Nanobody edits against a SnoaL-like domain

The target is a SnoaL-like domain-containing protein from Alphaproteobacteria. The site takes in its amino terminus and first helix, a neighboring helical stretch, and a loop and strand near the carboxyl terminus. All structures here are computed, and every outcome reflects a prediction rather than a measured affinity.

Target sequence: MDNAERMAIARACVDTSNDHDVDRIATMLAPDVAYRSSGVGAHDGAEAILAMNQVFFADYPDVCCDPENSRSIPDDEVEFDFTITLAGASHRGVERVFVGDNGRITRVEVER

Starting nanobody: EVQLVESGGGLVQAGGSLRLSCVASGITDGGRNIAWYRQPPGNERDWVATIVFDFELNADSVKGRFTVSRDNAKNTLYLQMNSLEPEDTATYYCWDRYSEIWGQGTLVTVSS

Predicted structure:
Amino acid sequence: MDNAERMAIARACVDTSNDHDVDRIATMLAPDVAYRSSGVGAHDGAEAILAMNQVFFADYPDVCCDPENSRSIPDDEVEFDFTITLAGASHRGVERVFVGDNGRITRVEVER
Amino acid sequence: EVQLVESGGGLVQAGGSLRLSCVASGITDGGRNIAWYRQPPGNERDWVATIVFDFELNADSVKGRFTVSRDNAKNTLYLQMNSLEPEDTATYYCWDRYSEIWGQGTLVTVSS
């Protein structure tokens, strides 16, 4: 997979999350996807991640993540800096999105 | 064995349109992992467009001008190219991500 294609898939994931469209996010995840976040903790499997997303979007209905400086790194990884707005306050962090062979997301890591 | 055959290339005037076809055979995944790439003269192959699930993804250089679609009954991926520019001159390939097989390519020449 070309790095530009991998980055485009990762960006589509961010855009779908900013729409708070949990059903559409579900189509992008591998069944055994892993989520690791300094903010919302560890979640394993698509069902657990979608449940966490539903609670998160309900708690923060105006949440928006603004990615920048997207870069491809080894091991199917796309990394970007981001600014997230949570209840009117801005936070910065780094996110890594892992895109598997079939274009599904296999892992997400968030540091903020 | 996966085989991919591109067709529909040719000479077209700037501002014109072409529709490329990629016919796939021997595919076990219904063609879900096929992407369009292009190789400009003297350059490397670059990603052009992909369908991933219900997402159409395009490289920035062709966004708004190219549309990718799929006919599952014919195992065919299409690339509709509108508002063609001389910089779109390239050999266009389809690529199966899973098998890593390339088609033979179809040449597109855009004259000013």

Numbering runs sequentially along each chain, not by an antibody scheme. In the starting model, the nanobody's framework residues Tyr37 and Trp47 hydrogen-bond to target Asp2, while its Tyr37, Thr50 and Arg97 make polar contacts with target Glu5. Each candidate is made from, and compared with, the best design so far, called the baseline. All edits are in the nanobody.

Candidate 1. Changing valine 52 to tyrosine in CDR2 is expected to enhance affinity. The valine only grazes target Ile9, whereas the tyrosine packs against target Ile9, Met28 and Gly103 and hydrogen-bonds to the Gly103 backbone. The ring probably fills space that valine leaves empty, linking a nonpolar patch to a polar anchor. This becomes the baseline.

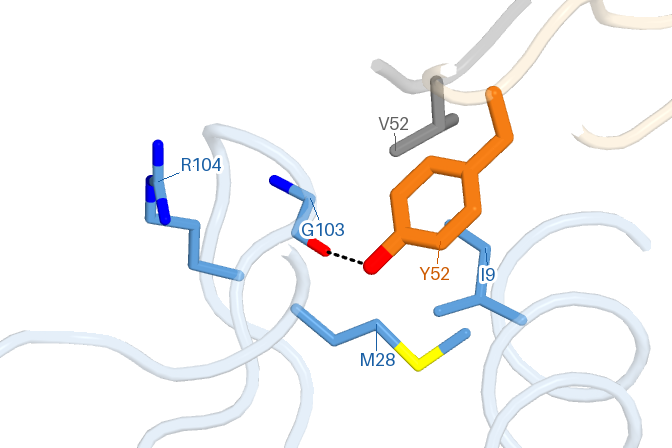
Valine 52 to tyrosine beside target Ile9, Met28, Gly103 and Arg104, with the old side chain gray, the new one orange and target residues blue. The close-ups each come from a single predicted structure, whose polar contacts are dashed; the discussion ignores those that don't recur across predictions.

Candidate 2. Phenylalanine 55 to valine and leucine 57 to glutamate in CDR2, with arginine 97 to threonine in CDR3, give a much poorer predicted binder. No reliable complex emerges, so only the old contacts can guide us. Phe55 lies against target Ala12, Arg24 and Met28, Leu57 covers target Ala8 and Ile9, and Arg97 forms a salt bridge with target Glu5. Losing that bridge or putting charge on a nonpolar surface could each be costly, but the effects cannot be separated.

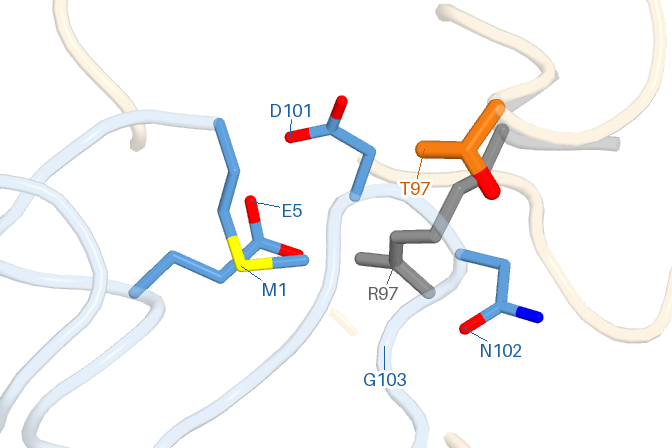
Arginine 97 to threonine, overlaid on the baseline pose, near target Met1, Glu5 and Asn102.

Candidate 3. With phenylalanine 55 to serine in CDR2, plus tyrosine 98 to aspartate and glutamate 100 to aspartate in CDR3, predicted binding is improved. Ser55 trades the ring's packing for a hydrogen bond to target Arg24. Asp98 forms a salt bridge with target Arg104, where tyrosine had no stable contact, and position 100 has no lasting partner either way. Elsewhere, nanobody Phe53 gains packing on target Thr27, while the Asp54 bridge to target Arg24 and Thr50 packing on target Glu5 disappear. Polar partners suit these arginines, though this candidate cannot apportion the credit. All three edits carry forward.

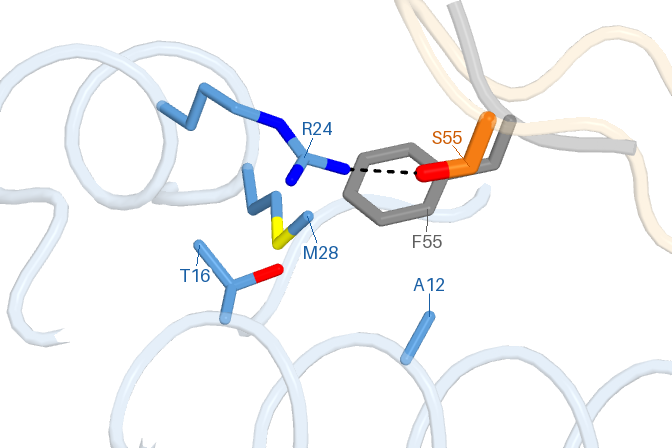
Phenylalanine 55 to serine, with target Ala12, Thr16, Arg24 and Met28.

Candidate 4. Leucine 57 to phenylalanine in CDR2 and tryptophan 95 to tyrosine in CDR3 are together strongly disfavored by the calculation. In the baseline, Leu57 rests on target Ala8 and Ile9, and Trp95 on target Met1. The candidate cannot be placed with confidence. A rigid ring might fit the helix poorly, or the smaller aromatic might cover the methionine less well.

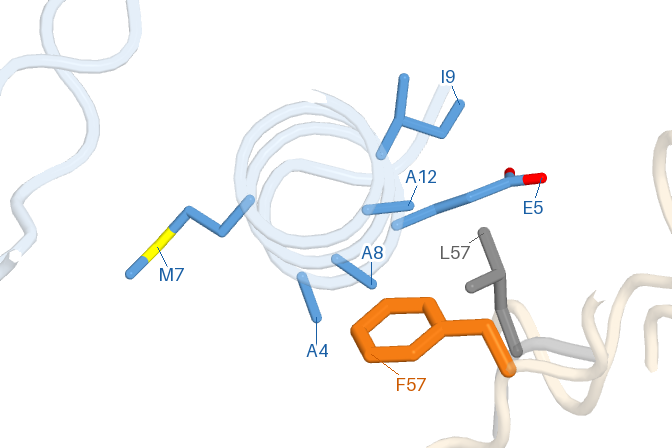
Leucine 57 to phenylalanine, overlaid on the baseline pose, beside target Ala8, Ile9 and Ala12.

Candidate 5. Changing aspartate 98 to tryptophan in CDR3 is expected to reduce affinity sharply. The salt bridge to target Arg104 goes, and the indole merely brushes target Asn102. As this is a lone edit, it suggests that the position needs charge pairing, for which bulk is no substitute. Asp98 stays.

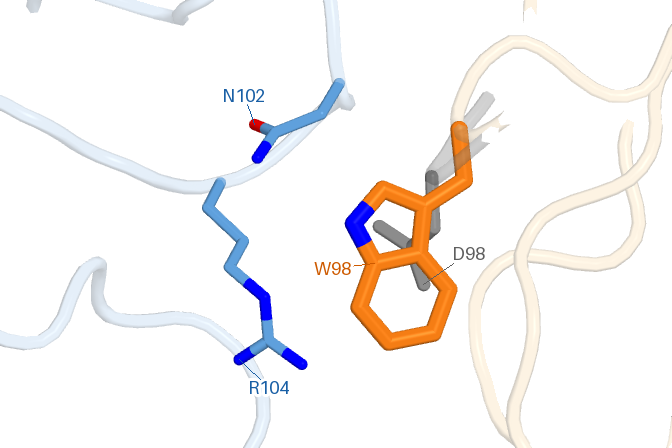
Aspartate 98 to tryptophan, with target Asn102 and Arg104.

Candidate 6. Combining aspartate 29 to asparagine and arginine 32 to lysine in CDR1 with threonine 50 to arginine in CDR2 greatly reduces predicted binding. Asp29 and Arg32 have only marginal contacts, with target Arg104 and Thr27 respectively, while Thr50 hydrogen-bonds to target Glu5. Arginine would complement that glutamate in charge, but may be too long for a spot that threonine already reaches. With three edits and no trustworthy model of the complex, that remains a guess.

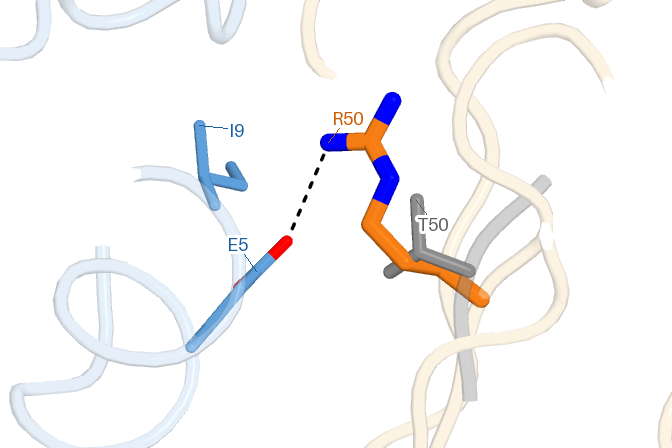
Threonine 50 to arginine, with target Glu5 and Ile9.

Candidate 7. Tyrosine 52 to isoleucine in CDR2 yields a poorer predicted binder. Isoleucine still packs on target Ile9 and Gly103, but it no longer reaches Met28 and its side chain cannot hydrogen-bond to the Gly103 backbone. Nonpolar character alone appears insufficient here, so the baseline keeps its tyrosine.

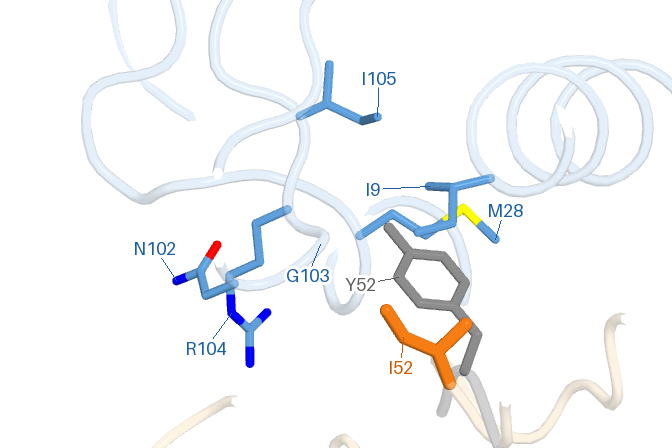
Tyrosine 52 to isoleucine, with target Ile9, Met28 and Gly103.

Candidate 8. When aspartate 29 to valine in CDR1 joins threonine 50 to serine and tyrosine 52 to arginine in CDR2, predicted binding is much reduced. The calculation finds no dependable binding mode. Asp29 had little contact to lose, and serine could in principle keep the hydrogen bond to target Glu5. Replacing the ring that lies on target Ile9 and Met28 with a charged chain is the likeliest problem, although it is not tested alone.

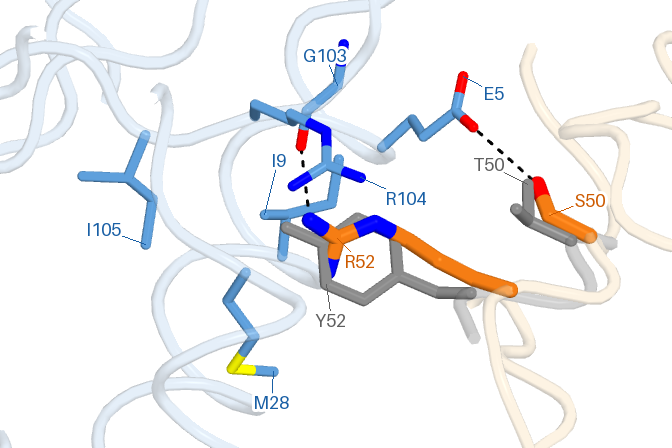
Tyrosine 52 to arginine and threonine 50 to serine, with target Glu5, Ile9, Met28 and Gly103.

Candidate 9. Glutamate 56 to leucine in CDR2 is favored by the calculation. Neither side chain makes a persistent contact with the target, and the only new interaction is nanobody Tyr37 packing on target Glu5. The contacts do not really explain the gain; an indirect effect on the loop or on overall charge is possible. Leu56 enters the baseline.

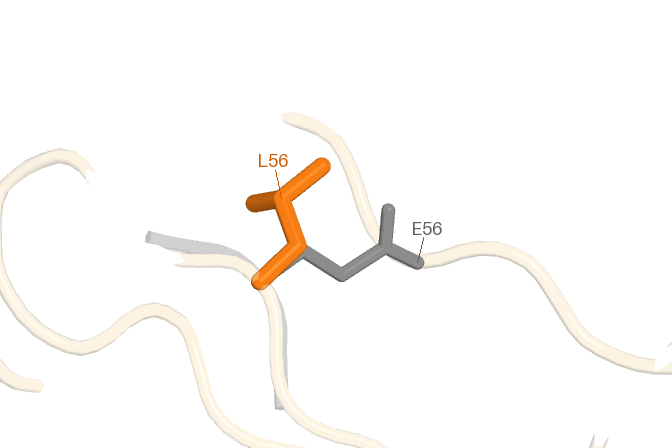
Glutamate 56 to leucine, with no target residue near enough to be drawn.

Candidate 10. Arginine 32 to glutamate in CDR1, paired with serine 55 to glutamine in CDR2, is expected to reduce affinity. Position 32 loses its faint touch on target Thr27. Gln55 packs against target Arg24 in place of serine's hydrogen bond, and nanobody Asp54 regains its salt bridge to that arginine. The restored bridge evidently does not compensate, but either edit could be responsible, and neither is kept.

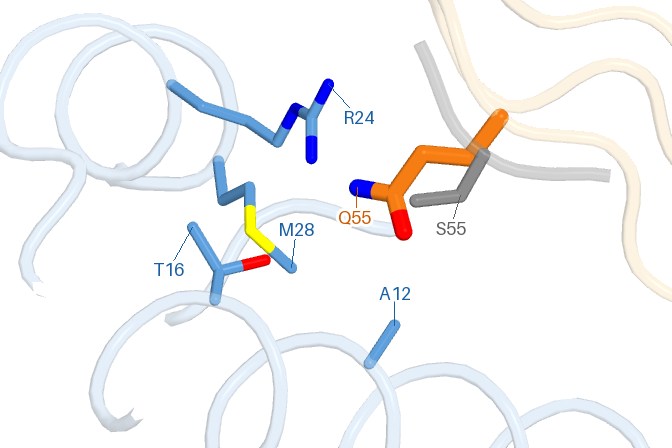
Serine 55 to glutamine, with target Ala12, Thr16, Arg24 and Met28.

Candidate 11. Glycine 31 to leucine in CDR1 and aspartate 54 to glycine in CDR2 make a better predicted binder. Position 31 has no regular contact before or after, and Gly54 only skims target Arg24, on which the aspartate had packed. Next door, however, nanobody Phe53 gains a backbone hydrogen bond to Arg24 and packing on target Met28. Glycine may let the loop settle closer, though the two edits are not separated. Both carry forward, even though nanobody Arg32 now sits near the like charge of target Arg104.

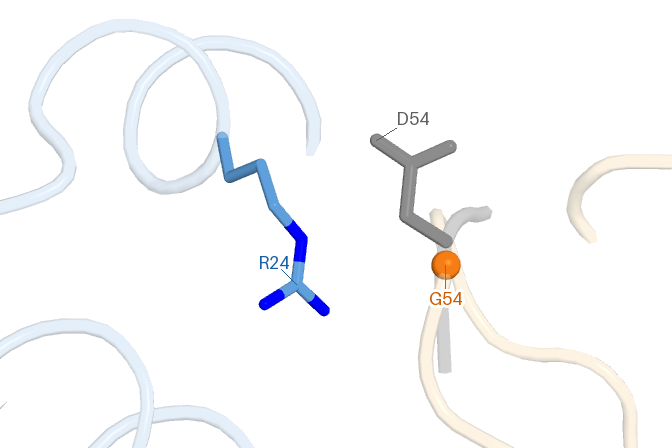
Aspartate 54 to glycine, with target Arg24.

Candidate 12. Returning aspartate 98 to tyrosine in CDR3 is heavily disfavored by the calculation. Tyrosine finds no stable partner, so the salt bridge to target Arg104 is lost without replacement. Nanobody Phe53 also comes off target Met28, and relief of the close approach between nanobody Arg32 and Arg104 does not rescue the design. Together with the tryptophan result, this argues that Asp98 contributed to the gain in candidate 3.

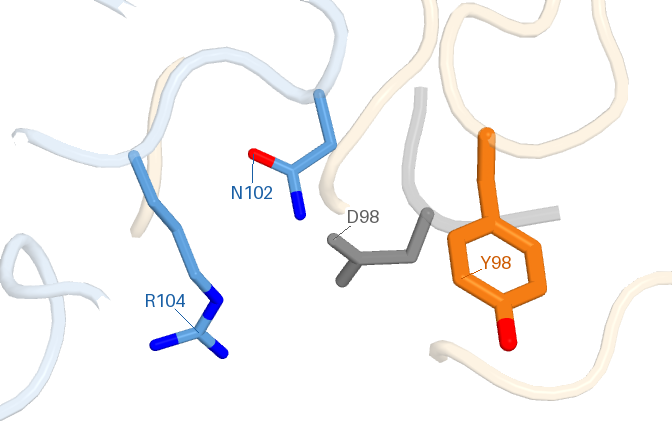
Aspartate 98 to tyrosine, with target Asn102 and Arg104.

Candidate 13. With leucine 57 to threonine in CDR2, predicted binding falls steeply. The shorter, more polar side chain keeps contact with target Ala8 but loses Ile9. Nanobody Tyr52 picks up packing on target Ala12 and Cys13, which does not make up the difference. Leucine's nonpolar reach across this helix face seems to matter, and it is retained.

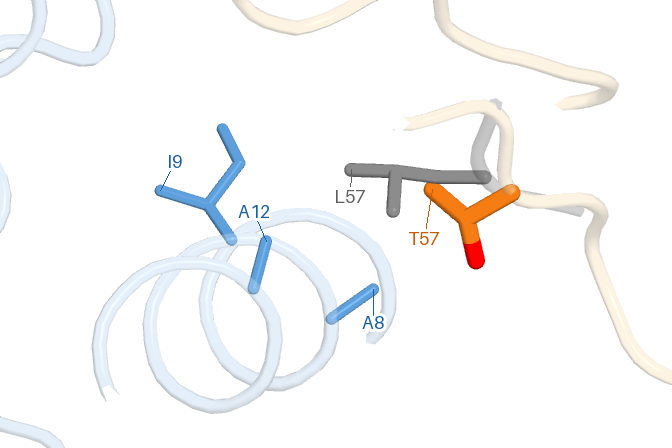
Leucine 57 to threonine, with target Ala8, Ile9 and Ala12.

Candidate 14. Arginine 32 to aspartate in CDR1 and tyrosine 52 to isoleucine in CDR2 produce a far poorer predicted binder. Asp32 removes the like-charge pairing with target Arg104 but forms no bridge to it. Ile52 again gives up target Met28 and the Gly103 hydrogen bond. Nanobody Phe53 loses Met28 too, and its backbone bond to target Arg24 passes to Gly54, while Arg97 gains packing on target Asp101. Isoleucine was already unfavorable on an earlier baseline, so the aspartate's share is uncertain.

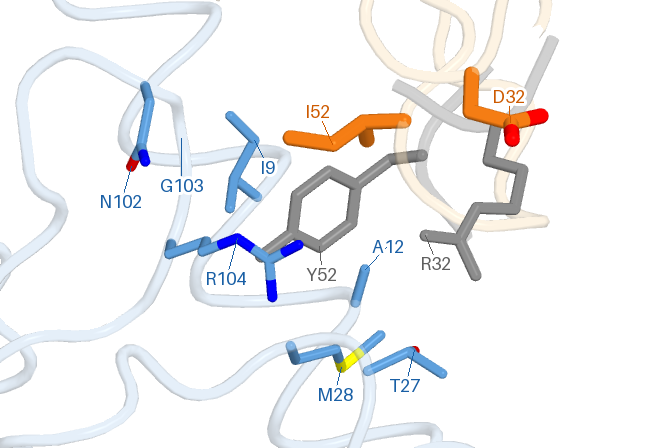
Tyrosine 52 to isoleucine and arginine 32 to aspartate, with target Ile9, Thr27, Met28, Gly103 and Arg104.

Candidate 15. Tyrosine 52 to valine and phenylalanine 53 to tyrosine in CDR2, along with arginine 97 to valine in CDR3, are expected to reduce affinity severely. There is no convincing bound structure to inspect. The edits undo the gain of candidate 1, add a hydroxyl to the ring that packs on target Thr27, Met28 and Arg104, and remove a salt bridge to target Glu5. With so much disturbed, little can be said about Tyr53 itself.

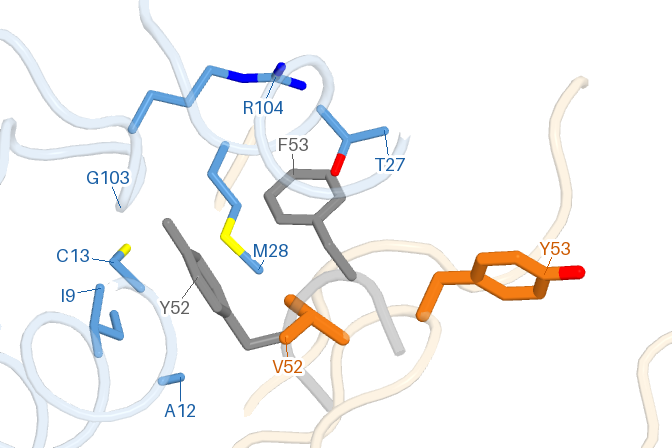
Tyrosine 52 to valine and phenylalanine 53 to tyrosine, overlaid on the baseline pose, with target Ile9, Thr27, Met28, Gly103 and Arg104.

Candidate 16. Tyrosine 52 to tryptophan in CDR2 is disfavored by the calculation. The indole keeps target Ile9, Met28 and the hydrogen bond to the Gly103 backbone, and it exchanges packing on Gly103 for Ala12 and Cys13. These contacts offer no clear reason for the loss. Perhaps the larger ring fits less comfortably; in any case, touching more of the target does not ensure a better prediction.

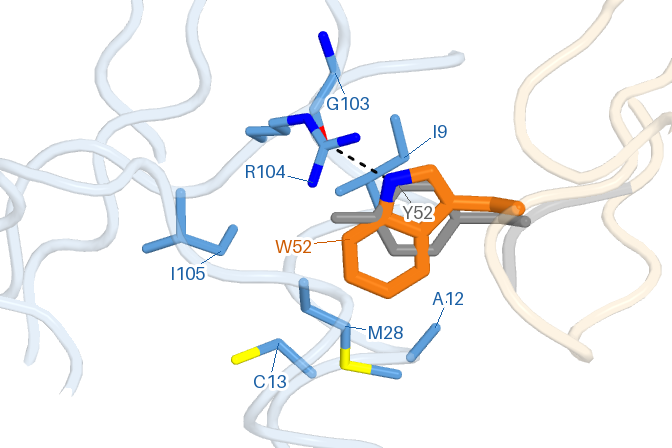
Tyrosine 52 to tryptophan, with target Ile9, Ala12, Cys13, Met28 and Gly103.

Candidate 17. After glycine 54 to proline in CDR2, predicted binding is greatly reduced. Proline packs on target Arg24, but nanobody Phe53 loses its backbone hydrogen bond to that arginine and its packing on target Thr27. Nanobody Arg97 gains contact with target Asp101, and Arg32 moves away from target Arg104. Proline's constrained backbone probably prevents the loop shape that glycine allows, and the baseline stands.

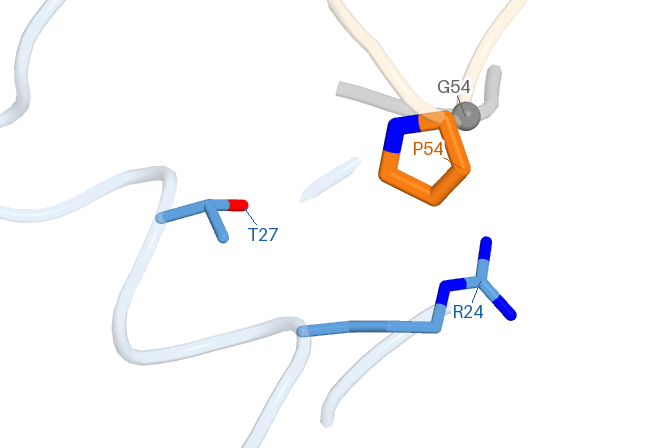
Glycine 54 to proline, with target Arg24 and Thr27.

The best design overall is candidate 11, a much better predicted binder than the start, with a confidently modelled interface. It carries Leu31, Tyr52, Gly54, Ser55, Leu56, Asp98 and Asp100.

Final nanobody: EVQLVESGGGLVQAGGSLRLSCVASGITDGLRNIAWYRQPPGNERDWVATIYFGSLLNADSVKGRFTVSRDNAKNTLYLQMNSLEPEDTATYYCWDRDSDIWGQGTLVTVSS

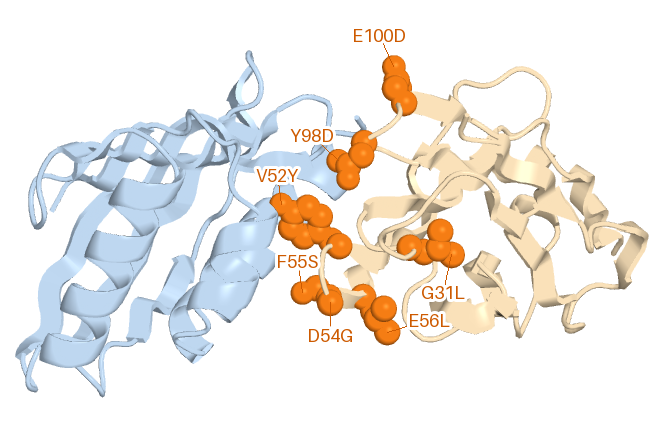
The whole final complex, with the target pale blue, the nanobody pale orange and side chains that differ from the start as orange spheres.

The predictions favor a binder that covers the target's nonpolar patch and pairs with the charges around it. The firmest evidence is for tyrosine at nanobody position 52, spanning target Ile9 and Met28 and bonding to the Gly103 backbone; leucine at 57, on target Ala8 and Ile9; and aspartate at 98, opposite target Arg104. Near target Arg24, they favor a small polar residue at 55 and glycine at 54, beside the Phe53 ring, although both edits arrived with others. Leucine at 56 helps for unclear reasons, while Leu31 and Asp100 have no demonstrated role.

At the target's amino terminus, the models retain nanobody Tyr37 and Trp47 on Asp2, Trp95 on Met1, and Tyr37, Thr50 and Arg97 as polar partners for Glu5, though none is tested alone. The calculations argue against aliphatic residues or tryptophan at 52, proline at 54, a short polar residue at 57, and an aromatic in place of the acid at 98.